Mutating a minibinder against the peptidase HycI

The target is the hydrogenase maturation peptidase HycI from Euryarchaeota, possibly a single domain of it: MQALEIFLKEILKKKLAVLGVGSELRGDDGVGPYLSEKLSSFNSESFLSINGDLVPENFTRDLRKFQPDNIIIVDAAFMGKSAGDIEIVRINELTGISFSSHSMPLSVLGKYLSQEIGANIYILGIQPINIDFGSEISLEVREAANKIFEMIKERIV

The starting binder is an 87-residue minibinder: SLYLLRLANKKKAEQLKDRAKGPRPNINLIVFGVLVIGEEAIQLGNPEAIRILIEVADIAIKKGNPEQRKKAEELKRKHEAFLRSRQ

Computed backbone of the complex, before any changes:
């Protein structure tokens, strides 16, 4: 069983929030918004998915109201890997990963959310190919997001 | 390397400044960023990042409520002391 599947199985035993970050106008940088929008159809008392777009910090109040045990921040990340490769890290272990965030240093956002909400914070990075303005999400990155979507769907529905 | 760590630290400070200058910034988050990025900058011996964070603290002082201003002023003084100690 992939480490990602094991992780998601454990994390979904408690209240989970997903916060997508990035720009839908910039190719693979839209993967966070893409995944979080798809997952929002599953919003319930135990699961909340938010498209944070370029202003994820504006959703701290919504996250506080929800009181998640865990938060996963989804973003495109240049990790020196193949397109669509997925890495999950705890916010305190965020080193050597280059995030393409256009709105906020994710290390600051994650530590802030940890302090303000008391949730465990994870960053799920997806390796992009192209984040040029006007580009669409590449096949590899879309397939990675769809794989994560199905893994979560299987465990919620 | 130390040089690359200082560059990454400075980049974070620049990103925080851009956010602080934007419409309706989250001042609590901005002040928290000044603290966290600043602690890293001091540990790295990175005055370039600290100069940026003083600018960010000034934005928080202008836009924040009294409690936020007090925190930002304290951080600004700490960062200014760091710069003086490097002369």
């Amino acid at each position: 069983m992939q480490a990602l599947e094991i992780f998601l199985k454990e994390i979904l035993k408690k209240k989970l929030a997903v916060l997508g970050v990035g720009s839908e106008l910039r190719g693979d940088d839209g993967v966070g918004p893409y995944l979080s929008e798809k997952l929002s159809s599953f919003n319930s008392e135990s699961f909340l998915s938010i498209n944070g777009d370029l202003v994820p910090e504006n959703f701290t109040r919504d996250l506080r109201k929800f009181q998640p045990d865990n938060i996963i921040i989804v973003d495109a990340a240049f990790m020196g890997k193949s397109a669509g490769d997925i890495e999950i890290v705890r916010i305190n272990e965020l080193t050597g990963i280059s995030f393409s965030s256009h709105s906020m240093p994710l290390s600051v956002l994650g530590k802030y959310l940890s302090q303000e909400i008391g949730a465990n914070i994870y960053i799920l990075g997806i390796q992009p190919i192209n984040i040029d303005f006007g580009s669409e999400i590449s096949l590899e990155v879309r397939e990675a997001a769809n794989k994560i979507f199905e893994m979560i769907k299987e465990r919620i529905v | 390397s130390l040089y690359l760590l200082r560059l990454a630290n400075k980049k974070k400070a620049e990103q925080l400044k851009d956010r602080a200058k934007g419409p309706r910034p989250n001042i609590n988050l901005i002040v928290f960023g000044v603290l966290v990025i600043g602690e890293e900058a001091i540990q790295l011996g990175n005055p370039e990042a600290i100069r940026i964070l003083i600018e960010v603290a000034d934005i928080a002082i202008k836009k924040g409520n009294p409690e936020q201003r007090k925190k930002a002023e304290e951080l600004k003084r700490k960062h200014e002391a760091f710069l003086r100690s490097r002369q």

Every structure and binding outcome here is computed rather than measured.

The site combines helical and loop surfaces. A target helix presents V108, K111, Y112 and Q115, the loop before it supplies the nonpolar M104 and P105, and nearby lie the acidic E57 and the backbone of L54. From the binder's first helix, K12 and Q15 rest against target P105, while R19 forms a salt bridge with E57, hydrogen-bonds to the L54 backbone and lies against M104. Binder N26, in a loop, also meets E57. In the binder's second helix, N28, L29, F32 and I37 face the target helix. Each round mutates the incumbent, the best design so far, and is judged against it.

Round 1 tries R19→Y, and the model predicts essentially unaltered binding. Tyrosine gives up the salt bridge and the bond to target L54, but it hydrogen-bonds to E57 and lies against S103 and M104. The gains may roughly offset the losses. The starting design stays the incumbent.

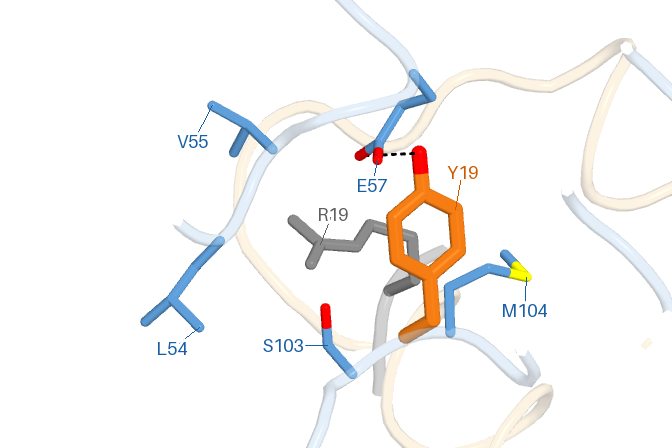
Binder R19→Y, with the old side chain in gray, the new one in orange, and target residues including L54, E57, S103 and M104 in blue. The close-ups each come from a single predicted structure, whose polar contacts are dashed; some don't hold up in repeat predictions, and the text doesn't count them.

Round 2 puts R19→Q on the binder, and predicted binding is about level with the incumbent. The shorter, neutral glutamine touches target S103 and M104 but loses E57 and L54, and binder N28 slips off target Y112. The contacts do not explain why these losses cost so little. The mutation is not kept.

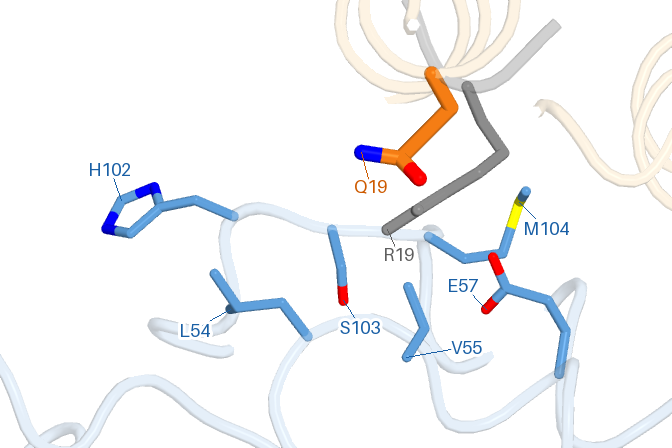
Binder R19→Q with target L54, E57, H102, S103 and M104.

In round 3, the variant combining Q15→E, L16→F and R19→F likely engages the target less well. Binder F16 gains contact with target P105 and V108, but E15 nearly lets go of P105, and F19 lies against E57, S103 and M104 without arginine's polar bonds. Added nonpolar contact may fail to repay those losses, though no single mutation can be blamed. All three are dropped.

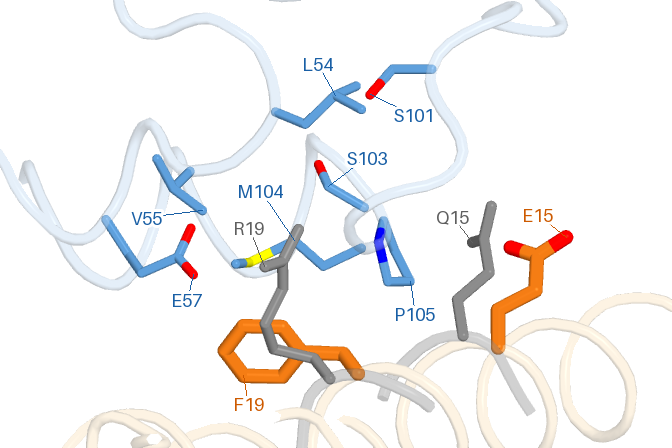
Binder R19→F and Q15→E with target L54, E57, S103, M104 and P105.

For Y3→R in round 4, the model predicts greatly improved binding. The position lies near the start of the binder's first helix, and neither side chain makes lasting contact with the target, so contacts do not explain the gain. An effect on the helix or on long-range electrostatics is possible. This variant becomes the incumbent.

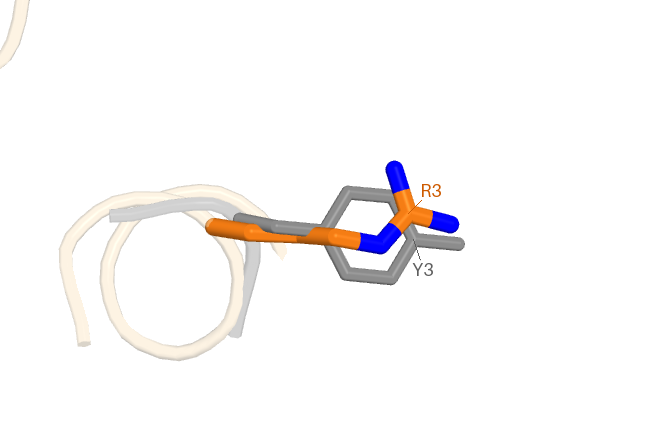
Binder Y3→R, with no target residue close enough to draw.

Round 5 places Q15→Y on the binder, and predicted binding falls far below the incumbent. Tyrosine keeps the contact with target P105 and adds H102, so touching more residues is no guarantee of improvement. A slim, flexible amide may suit this target loop better than a rigid ring. Q15 stays.

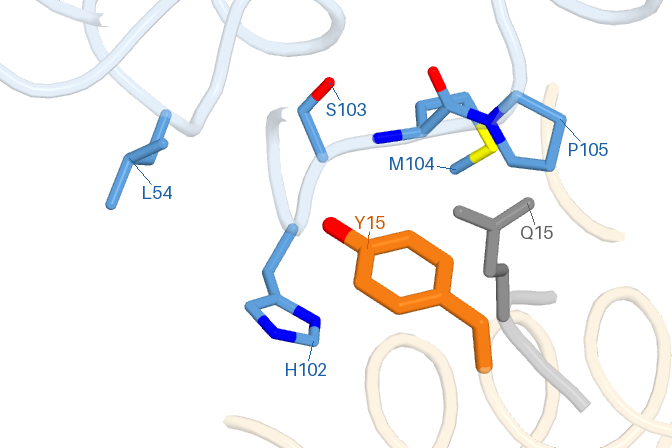
Binder Q15→Y with target H102, S103, M104 and P105.

In round 6, the A60→V variant's engagement with the target likely strengthens. In the binder's third helix, neither alanine nor valine holds a contact with the target, although binder N26 regains its packing against target E57. The larger side chain may adjust the binder's own fold and so act indirectly. V60 joins R3 in the incumbent.

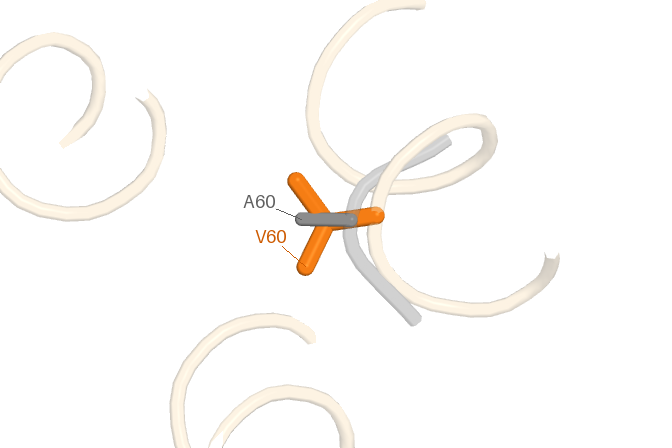
Binder A60→V, with no target residue near enough to show.

Round 7 combines R19→Y, N28→D and L35→Q, and the model predicts severely impaired binding. In the incumbent, R19 now hydrogen-bonds to the backbones of both target L54 and H102, besides pairing with E57. Tyrosine trades these for a hydrogen bond to E57 and some packing, and binder N26 loses its hold on E57. Binder D28 only grazes target Y112, as asparagine does, and position 35 stays off the target. The visible losses center on positions 19 and 26, but this round cannot separate the mutations. None is kept.

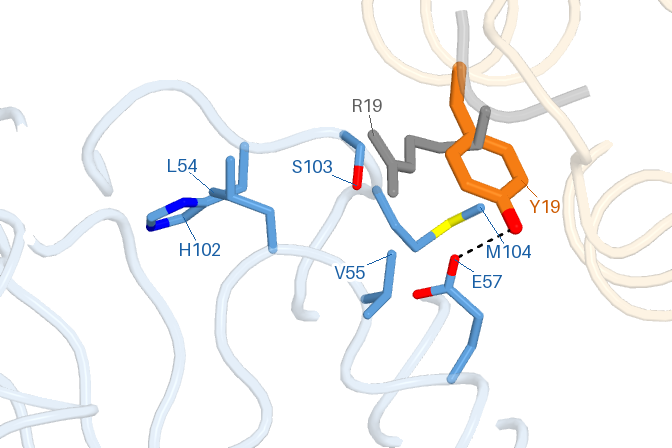
Binder R19→Y, from the triple mutant, with target L54, E57, H102 and M104.

Round 8 makes R19→Y alone, and predicted binding is sharply down against the incumbent. The salt bridge and both backbone bonds vanish again, as does binder N26's contact with target E57, so this mutation suffices for a loss like that in round 7. Yet it is neutral in round 1. Arginine and N26 plausibly now form a better-developed polar network, leaving more to lose. A mutation tolerated in one design needs retesting in the next.

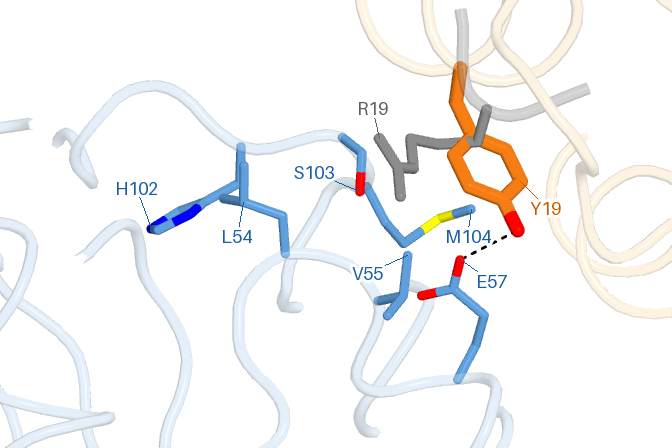
Binder R19→Y alone, with target L54, E57, H102 and M104.

In round 9, the R19→W variant's engagement likely fades steeply. The model cannot place this binder on the target with confidence, so there are no new contacts to interpret. Tryptophan is bulky and cannot form a salt bridge with target E57, either of which could matter. The incumbent is unchanged.

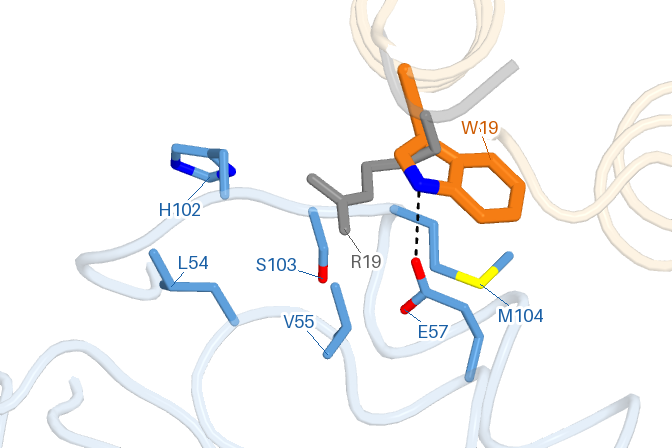
Binder R19→W with target L54, E57, H102 and M104.

For R24→Y in round 10, the model predicts much weaker binding. This binder loop arginine only brushes target N58, and tyrosine finds no stable partner. So small a contact change hardly explains the result, though the charge or the loop's shape may contribute. R24 is retained.

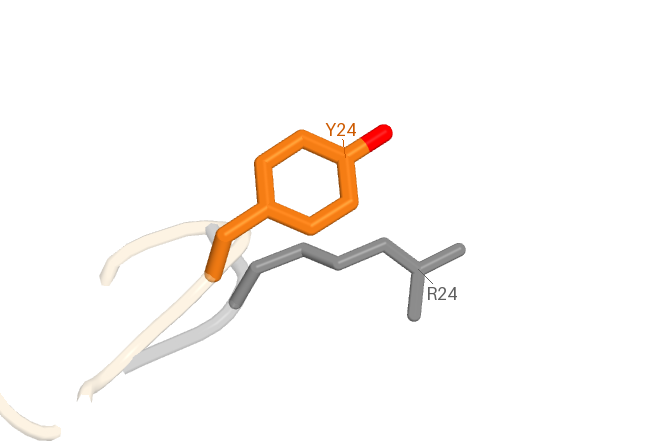
Binder R24→Y, with no target residue close enough to draw.

Round 11 puts N28→D on the binder by itself, and predicted binding is about flat. Both side chains merely skim target Y112 from the second helix, which may be why a negative charge on a residue of similar size makes little difference. The incumbent keeps N28.

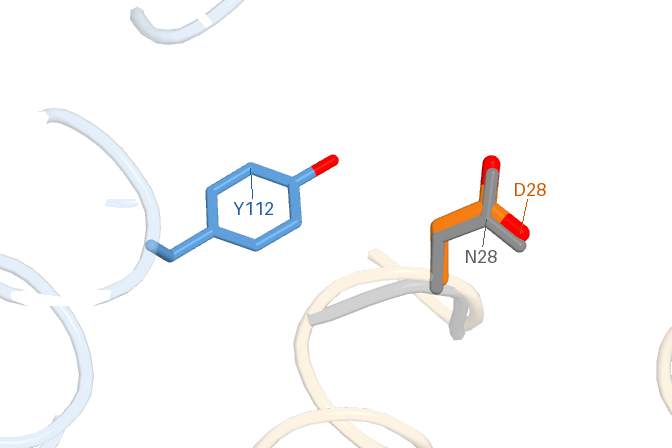
Binder N28→D with target Y112.

In round 12, the L29→Y variant's engagement likely weakens greatly. Leucine sits among target E57, M104, L109 and Y112. Tyrosine exchanges M104 for V108, while binder F32 gains target V108 and binder L16 loses target M104. A hydroxyl can be costly to bury in such largely nonpolar surroundings, and this one shows no hydrogen bond to the target in return. The mutation is discarded.

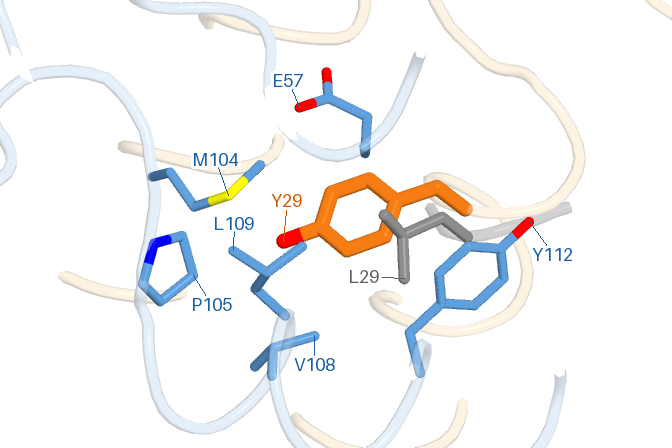
Binder L29→Y with target E57, M104, V108, L109 and Y112.

Round 13 tries I30→L, for which the model predicts strongly impaired binding. Isoleucine's faint contact with target M104 disappears, and binder L16 also loses M104. The two side chains are isomers, so the shifted branch point may disturb how the binder's first two helices fit together. I30 stays.

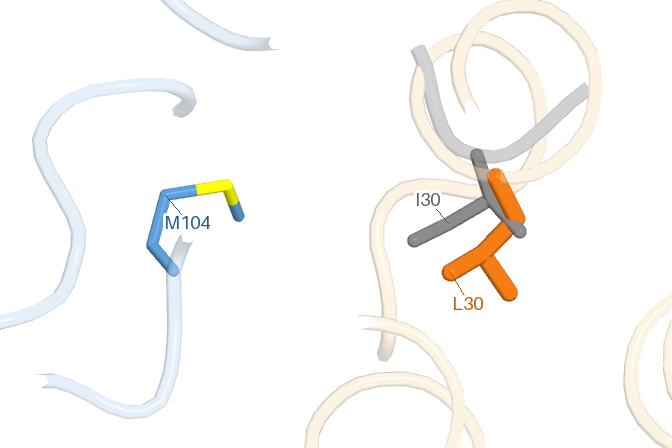
Binder I30→L with target M104.

Round 14 places K12→M, R19→K and L29→F on the binder, and predicted binding rises above the incumbent. M12 keeps the contact with target P105, using an uncharged side chain suited to a proline ring. K19 loses the bond to target H102 but preserves the E57 salt bridge, the L54 backbone bond and the M104 contact. F29 exchanges target M104 for V108 while keeping E57, L109 and Y112. Elsewhere, binder L4 and L5 settle against target I97 and binder A8 against G96, while binder L16 loses M104.

F29 touches the same target residues as Y29 in round 12, and both variants lose the L16 contact. That hints at the hydroxyl as tyrosine's problem, but the accompanying mutations could be compensating here, so the credit belongs to the set. All three enter the incumbent.

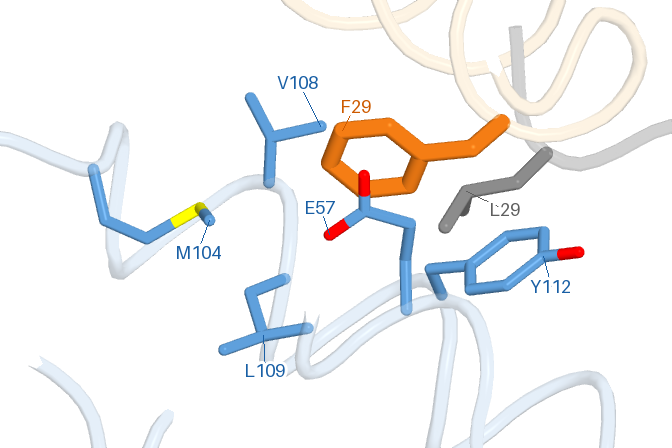
Binder L29→F with target E57, M104, V108, L109 and Y112.

In round 15, the F32→W variant's engagement likely drops a long way. From the second helix, phenylalanine spans target V108, K111, Y112 and Q115. Tryptophan keeps the others but loses V108, suggesting that the larger ring cannot seat as closely against the target helix. F32 stays.

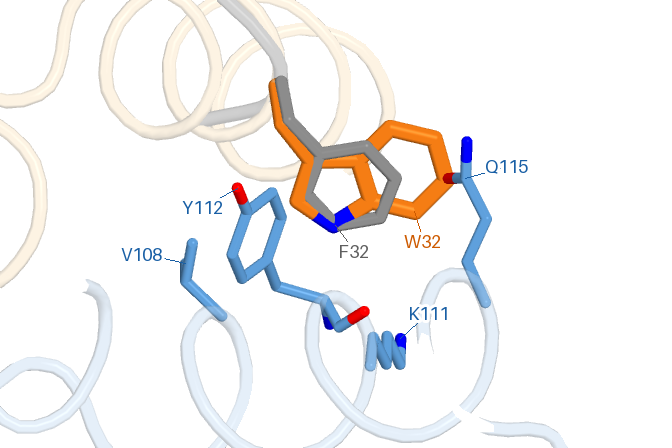
Binder F32→W with target V108, K111, Y112 and Q115.

The best design overall comes from round 14 and carries Y3→R, K12→M, R19→K, L29→F and A60→V. It is predicted to bind far better than the start, with a confidently modelled interface. Its sequence is: SLRLLRLANKKMAEQLKDKAKGPRPNINFIVFGVLVIGEEAIQLGNPEAIRILIEVADIVIKKGNPEQRKKAEELKRKHEAFLRSRQ

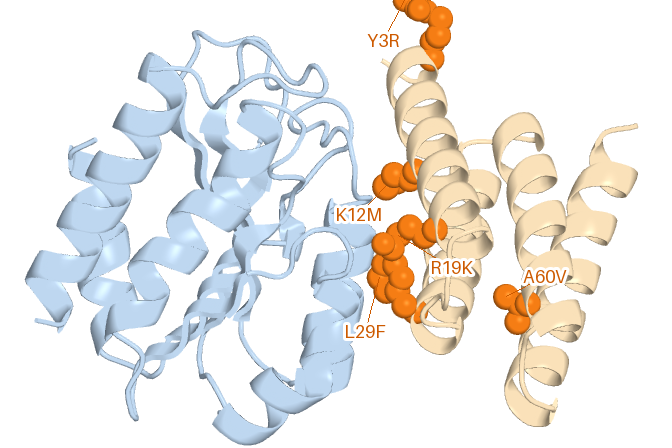
The final complex, with the target in pale blue, the binder in pale orange and the side chains that differ from the start as orange spheres.

The predictions favor a binder that covers target V108, L109 and Y112 with nonpolar side chains, here F29, F32 and I37. Along the first helix, they favor a nonpolar face in which L4, L5 and A8 meet target G96 and I97, and M12 meets P105. Polar contacts complete the interface: binder K11 and Q15 hydrogen-bond to the target loop from S100 to H102, binder N26 bonds to target E57 and N58, and a long, positive side chain at position 19, lysine or arginine, pairs with E57 while reaching the L54 backbone.

The predictions also favor R3, V60, R24 and I30 in the binder, despite little or no direct contact with the target. They disfavor tyrosine at 15, 24 or 29, leucine at 30, tryptophan at 32 and, once R3 and V60 are in place, tyrosine or tryptophan at 19.